User: The target is a bacterial putative pre-16S rRNA nuclease.

Target sequence: MSRIEIDEFIKNLNKDAVLLCLDVGTKTIGLATGNLTSYTGSSLKTIRRTKFSLDYKALNDVIEDFNITALVIGYPLNMDGTENRQCQSVRDFARELENRGLRLPYLFWDERLSTDSVDRYLDESVSKRKAKEKGIVDAFAAQLILERVLNVIQEKHIA

Starting nanobody, numbered sequentially along the chain: DVQLVESGGGLVHPGGSLRLSCAASGRTFSTLAMGWFRQAPGKDREFVAAILPVGDDAYYADSVQGRFTISRDNDKNSVYLQMNSLKPEDTAVYYCAAARNVLALYLGVGEIYWGRGTQVTVSS

Here is the predicted structure of the unmutated complex.
Amino acid sequence: MSRIEIDEFIKNLNKDAVLLCLDVGTKTIGLATGNLTSYTGSSLKTIRRTKFSLDYKALNDVIEDFNITALVIGYPLNMDGTENRQCQSVRDFARELENRGLRLPYLFWDERLSTDSVDRYLDESVSKRKAKEKGIVDAFAAQLILERVLNVIQEKHIA
Amino acid sequence: DVQLVESGGGLVHPGGSLRLSCAASGRTFSTLAMGWFRQAPGKDREFVAAILPVGDDAYYADSVQGRFTISRDNDKNSVYLQMNSLKPEDTAVYYCAAARNVLALYLGVGEIYWGRGTQVTVSS
């Protein structure tokens, strides 16, 4: 499971690592990037999914353009910590990336806490439904996931 | 620690067009969401447009949809606002803005880097 692998993931990172976080949904993939200098994330893009070959091309273009060296993939556990059909879809997506020749190390990360943070941001606006429908939220959700991982990495490097 | 400098403002007749430019300096332009806000005298600053760092995903206020187009050129560290079919109510100081996430720009909250503004006046 991805939480057990966090220490192995960190062990294999170098100081020049550039991370890309994927929030893989049924209709979209939210993307965010960050590095180990500032330990902050930035929202990059929301891929509108059509078919895997096109989704992969869009993802690979980002990986190349930003010199990505490692991936963080959100893992949508049920609130009780059990796996579900969406978890299987995420595992299948990662397997398809490997089948296409992607060789980057990747970490699955528990998404359960990131959804609450996005909802807190949206409680402040009358345009909440409009923002969700435009997919703006998806790239931001990926950023929140990534920033939690970056915080863990930072804490372990300081310790 | 990004600096934003707007240009291209001026006086134009109703129905006219202007193109605003915003030059960014400092690190991280390629990972910043970019946008435009405006502030008319006596009013709050309002969202105009935003664009994600990658691709052509752009978002607009309802009042400018179909008339304004945001674009970016990452090679030149620049963002643009093409304003067509201008109306007197578009008169305002226009601010370039940048943020690490596009939701911050869309909602006008959080950490936003601001330019100094450029005046656009639409008058007969």

All structures and binding effects here are computed predictions, not experimental measurements.

I need a binder at least as good as the start. Does Leu52Tyr/Asp57Leu clear that bar?

Reply: Yes, it is predicted to match it. In CDR2, Tyr52 keeps leucine's contacts with target Leu44 and Lys45, reaches Ala139 and hydrogen-bonds to Thr46. Binder position 57 only grazes the target either way, while binder Asn101 gains a hydrogen bond to target Gln143. The added contacts bring no clear benefit, so the start remains the running best.

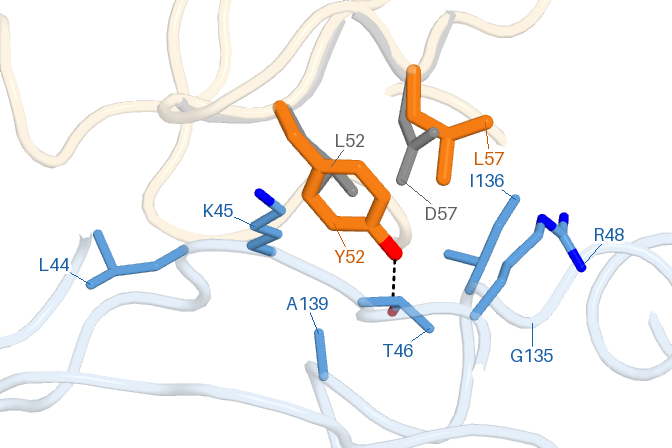
Leu52Tyr/Asp57Leu near target Leu44, Lys45, Thr46 and Ala139, with old side chains gray, new ones orange and target residues blue. Only one of the repeated predictions is pictured each time, with dashes for its possible hydrogen bonds; the text follows the consensus of the predictions, so the two can differ.

User: Rate Leu107Met: helps, hurts, or neutral?

Reply: Neutral, by prediction. This CDR3 leucine only brushes the target, whereas methionine rests against target Leu122 and Ser127. The flexible chain may cost about as much to hold still as it gains. Leu107 stays.

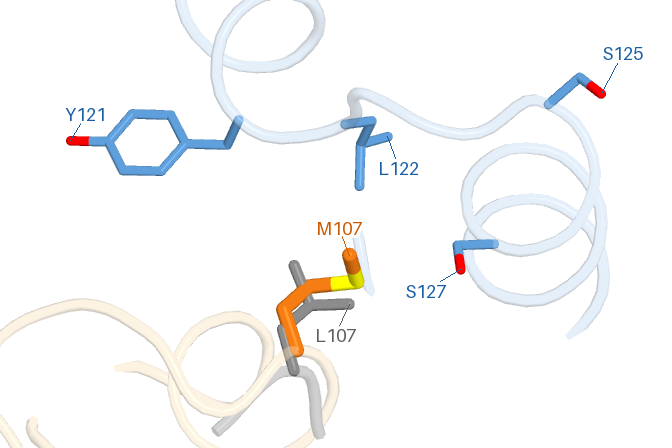
Leu107Met beside target Tyr121, Leu122 and Ser127.

User: What is the expected binding outcome of Ala104Ser/Val109Lys?

Reply: Probably improved binding. Neither original CDR3 residue holds a steady contact. Now Ser104 hydrogen-bonds to target Tyr121, while Lys109 lies against that tyrosine and forms a salt bridge with target Glu124. Idle positions acquire suitable polar partners, though I cannot separate their contributions. Both substitutions enter the running best.

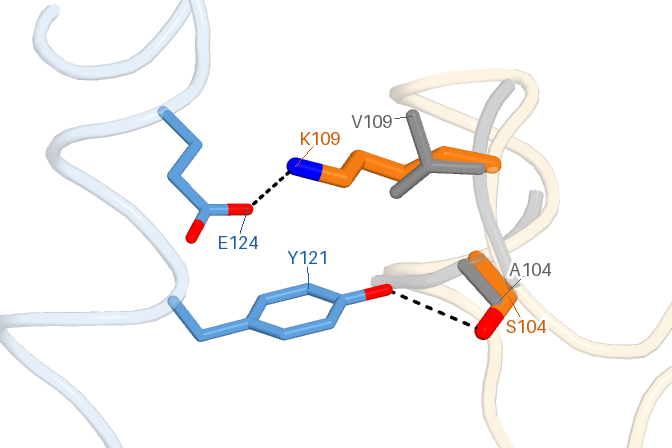
Ala104Ser/Val109Lys with target Tyr121 and Glu124.

User: Does Tyr59Phe/Arg100Glu at least match that new running best?

Reply: No, it is predicted to fall short. In CDR2, Phe59 keeps tyrosine's contacts with target Lys134 and Ile136. In CDR3, Arg100 touches target Thr40 and Ser42, hydrogen-bonds to the Gly41 backbone and forms a salt bridge with Glu147. Glutamate loses all of that, keeping only the backbone hydrogen bond with target Ser43. A negative charge near Glu147 is the likely problem, although this step does not isolate it. The pair is dropped.

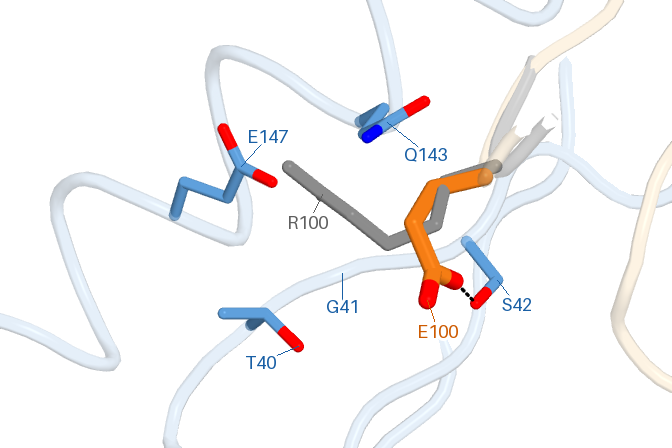
Arg100Glu near target Thr40, Gly41, Ser42 and Glu147.

User: Does Val54Ala/Val102Leu help, hurt or make no difference?

Reply: It helps in the model. Ala54 in CDR2 keeps valine's contacts with target Leu44, Lys45 and Phe66, and restores a backbone hydrogen bond with Leu44 that the start has but the running best lacks. In CDR3, Leu102 settles against target Ile136, which valine hardly reaches. Binder Leu52 also picks up target Ser43, and binder Asp57 bonds to the Thr46 backbone. Perhaps the smaller residue seats its loop closer while the longer one fills a hydrophobic gap. Both are carried forward.

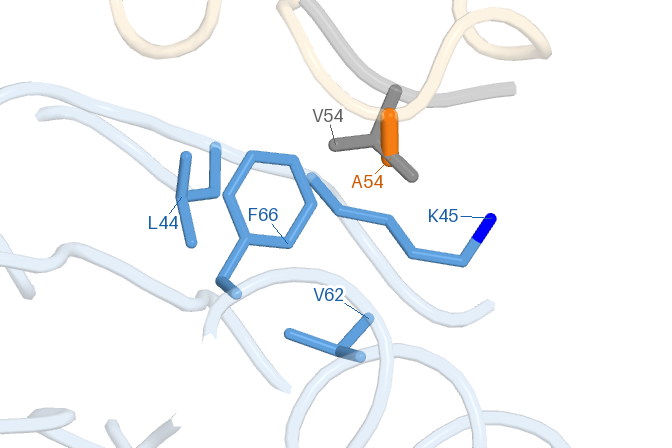
Val54Ala beside target Leu44, Lys45 and Phe66.

User: What should I expect from Leu52Phe?

Reply: Probably stronger binding. The ring keeps target Leu44 and Lys45, trading Ser43 for Ala139. Elsewhere, binder Tyr59 and Tyr106 gain interactions with target Lys134, and binder Lys109 bonds to the Tyr121 backbone, although Asp57 loses its Thr46 bond. As the only substitution, Phe52 earns the credit and joins the running best, plausibly by bridging the target's strand and helix. Tyrosine reaches Ala139 too, without a gain, but it carries a hydroxyl and comes with other sequence differences.

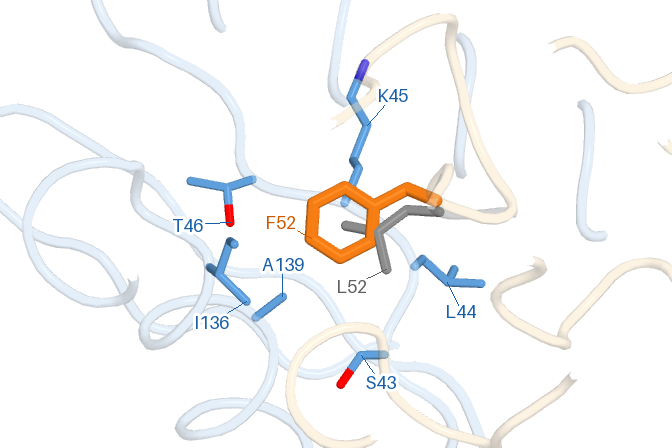
Leu52Phe among target Ser43, Leu44, Lys45 and Ala139.

User: Is Thr31Val/Ser104Tyr at least as good as the running best?

Reply: Yes, the prediction puts it level. In CDR1, Val31 keeps threonine's contacts with target Thr33 and Phe66 and adds Ser42. Tyr104 exchanges serine's hydrogen bond to target Tyr121 for ring contacts with Tyr121 and Phe140. Meanwhile binder Arg100 loses target Thr40, Gly41 and Glu147. Gains and losses may cancel, and the running best stands.

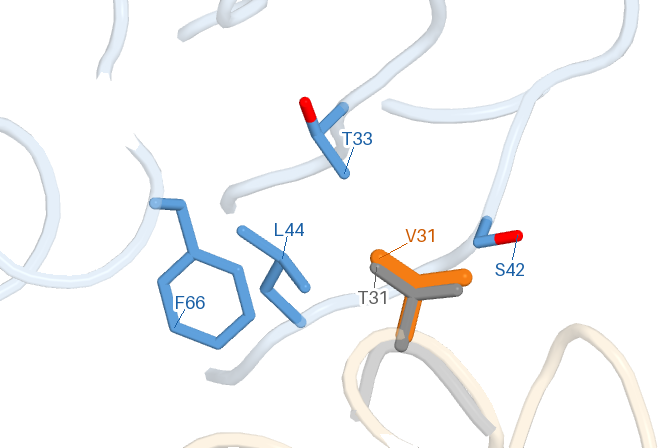
Thr31Val near target Thr33, Ser42 and Phe66.

User: How would you rate Thr31Ala/Leu107Ile?

Reply: Neutral in the model. Ala31 loses target Phe66 and only skims Thr33. Leu107 by now touches target Tyr121 and Leu122, and isoleucine retains just Tyr121. These lost contacts appear to contribute little. Neither substitution is kept.

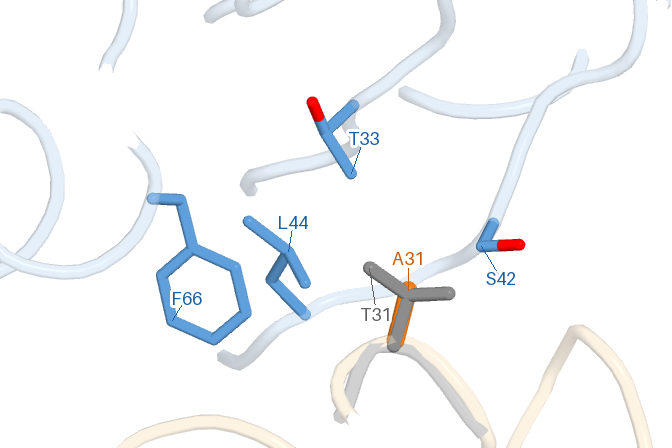
Thr31Ala with target Thr33, Ser42 and Phe66.

User: What is the likely effect of Phe52Trp/Gly55Ala?

Reply: Binding is expected to weaken. Trp52 keeps phenylalanine's partners and adds target Ile136. Gly55 in CDR2 just grazes target Lys45, and alanine makes no lasting contact. The contacts do not explain the decline. The larger ring may crowd the site, or the loop may need glycine's backbone freedom. Phe52 and Gly55 stay.

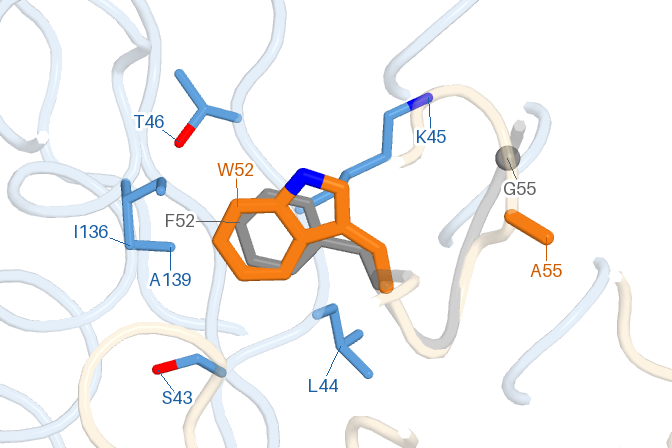
Phe52Trp/Gly55Ala near target Leu44, Lys45, Ile136 and Ala139.

User: Does Pro53Glu/Ala54Gln hold up against the running best?

Reply: No, it is predicted to fall far short. Pro53 sits against target Ser43 and Leu44, whereas glutamate moves to Ser42 and Ser43, bonding to the latter's backbone. Gln54 keeps only target Phe66, losing Lys45, Leu44 and the backbone pairing. Despite some new CDR2 contacts, binder Thr31 loses its partners and Arg100 loses its bond to target Gly41. Long polar side chains seem to unseat the loop from the target strand, so the pair is discarded.

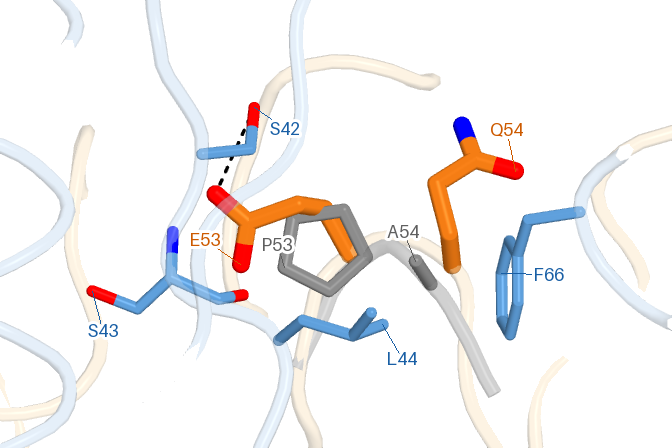
Pro53Glu/Ala54Gln with target Ser42, Ser43, Leu44 and Phe66, the old binder overlaid on the new pose.

User: Is Phe52Asp/Leu103His helpful, harmful or neutral?

Reply: Very harmful, by prediction. Phe52 normally covers target Leu44, Lys45 and Ala139, and Leu103 in CDR3 nestles among target Tyr121, Leu122, Ile136 and Phe140. The variant cannot be placed reliably, so its contacts are unknown. Putting polar groups into both largely hydrophobic sites probably removes key anchors. Neither substitution is kept.

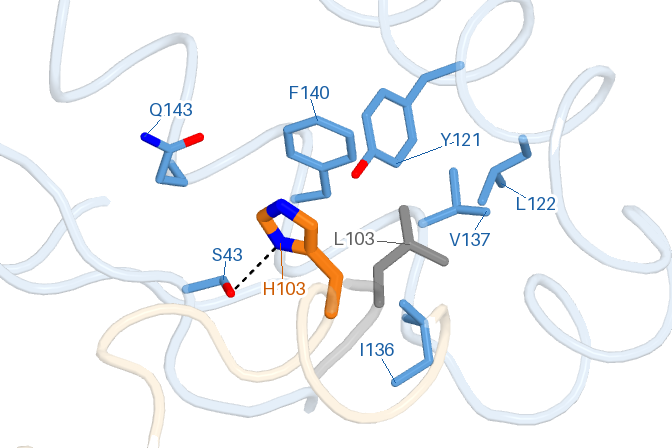
Leu103His among target Tyr121, Leu122, Ile136 and Phe140.

User: What outcome do you expect for Tyr59His/Leu103Asp?

Reply: Probably diminished binding. His59 keeps target Ile136 but loses tyrosine's contact and hydrogen bond with Lys134. Asp103 stays against target Tyr121, Ile136 and Phe140 and hydrogen-bonds to Tyr121, but loses Leu122. Binder Lys109 also lets go of Tyr121, while Asp57 gains a salt bridge with target Arg48. Burying a carboxylate among hydrophobic residues is likely costly, though His59 may share the blame. The running best is unchanged.

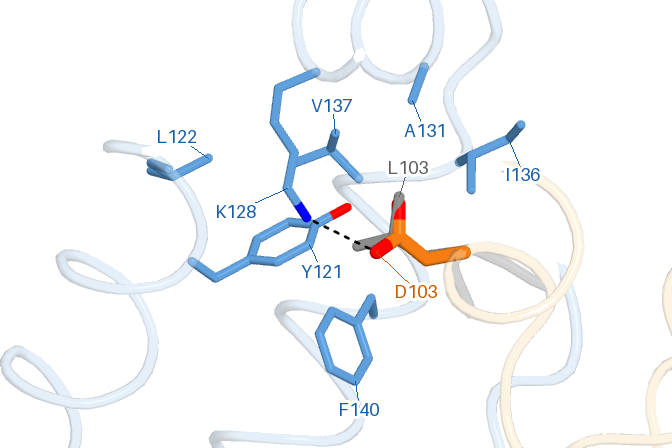
Leu103Asp with target Tyr121, Leu122, Ile136 and Phe140.

User: Does Ser30Leu/Arg100Gln meet the bar of the running best?

Reply: Yes, it is predicted to equal it. In CDR1, Leu30 leans on target Phe66, which serine only brushes. Gln100 gives up target Thr40, Gly41 and Glu147, but hydrogen-bonds to Ser42 and keeps the Ser43 backbone bond. Leu30 may compensate, or the salt bridge may be dispensable, which would suggest that Glu100 suffers mainly from its charge. With no gain, neither is carried forward.

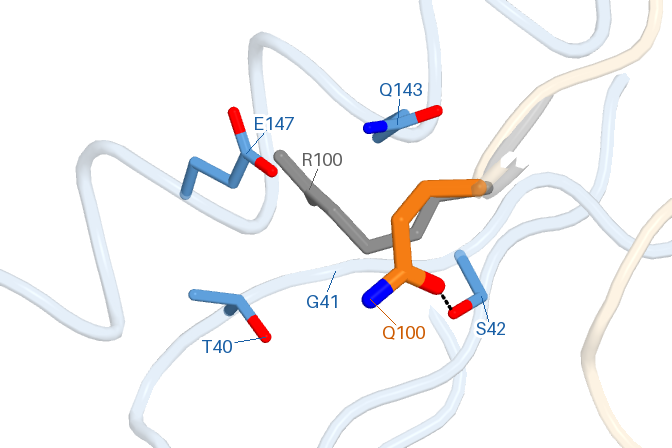
Arg100Gln near target Thr40, Gly41, Ser42 and Glu147.

User: How does Gly55Tyr/Leu102Lys rate?

Reply: It hurts badly in the model. Gly55 lies at the fringe of target Lys45 and Leu102 against target Ile136, but the variant yields no trustworthy binding arrangement to compare. Tyrosine may distort a loop that needs glycine, and lysine brings a charge to a hydrophobic contact. Either could be responsible, and both are dropped.

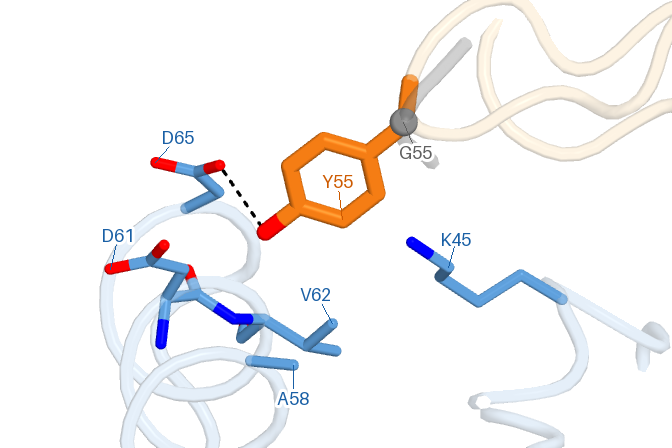
Gly55Tyr near target Lys45, Asp61, Val62 and Asp65.

User: What is the expected outcome of Phe52Met/Pro53Thr?

Reply: Probably weaker binding. Met52 retains only target Lys45, losing Leu44 and Ala139. Thr53 still touches target Leu44 and hydrogen-bonds to the Ser43 and Leu44 backbones. Binder Thr31 trades target Thr33 for a bond to Ser42. The new hydrogen bonds apparently cannot make up for losing the aromatic ring, proline's rigidity, or both. The running best stays.

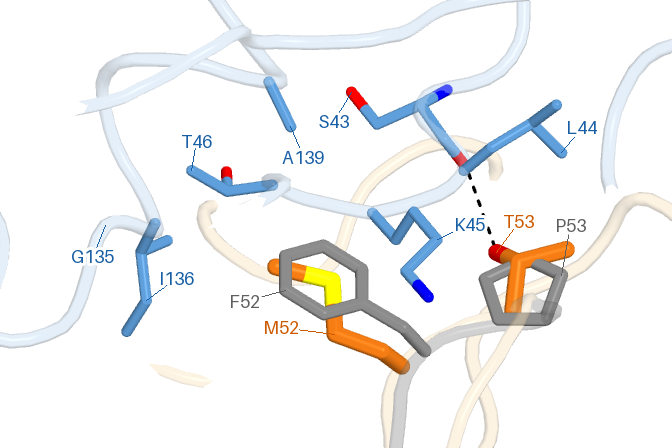
Phe52Met/Pro53Thr near target Ser43, Leu44, Lys45 and Ala139.

User: Which design is best overall?

Reply: The one carrying Leu52Phe/Val54Ala/Val102Leu/Ala104Ser/Val109Lys. It is predicted to bind far better than the start, with a confidently modelled interface.

Its sequence: DVQLVESGGGLVHPGGSLRLSCAASGRTFSTLAMGWFRQAPGKDREFVAAIFPAGDDAYYADSVQGRFTISRDNDKNSVYLQMNSLKPEDTAVYYCAAARNLLSLYLGKGEIYWGRGTQVTVSS

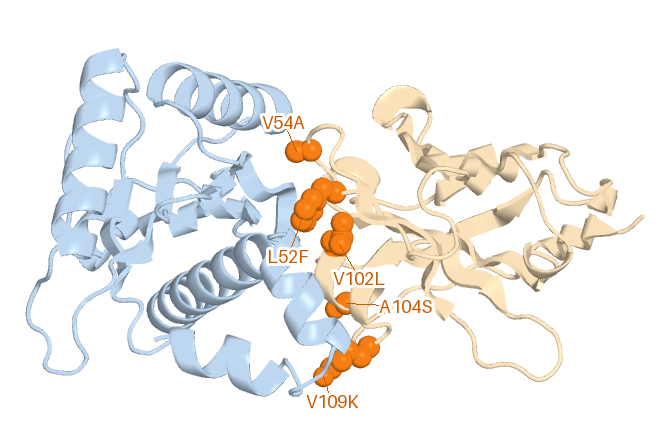
The whole final complex, with the target pale blue, the binder pale orange and side chains that differ from the start as orange spheres.

User: What does this target want from a binder?

Reply: The predictions favor a close fit to two surfaces. Along the target strand at Ser43 to Lys45, they favor a phenylalanine at binder position 52 that also reaches Ala139, followed by compact Pro53, Ala54 and Gly55. Binder residues 54 and 100 pair with that strand through their backbones.

On the helical surface around target Tyr121, Leu122, Ile136 and Phe140, they favor hydrophobic leucines at binder positions 102 and 103. Around these, binder Tyr59 and Tyr106 meet target Lys134 and Ile136, while Ser104 and Lys109 hydrogen-bond to Tyr121. The salt bridge from Lys109 to target Glu124 does not persist in the final model. Binder position 100 suits arginine, with glutamine tolerated alongside Leu30, and positions 31 and 107 appear forgiving.

The predictions argue against an acid at binder position 100, polar or charged residues at 102 and 103, aspartate, methionine or tryptophan at 52, and replacing the compact residues at 53 to 55 with the larger or more polar ones tried. These warnings come from paired substitutions, so the blame on any single position remains an inference.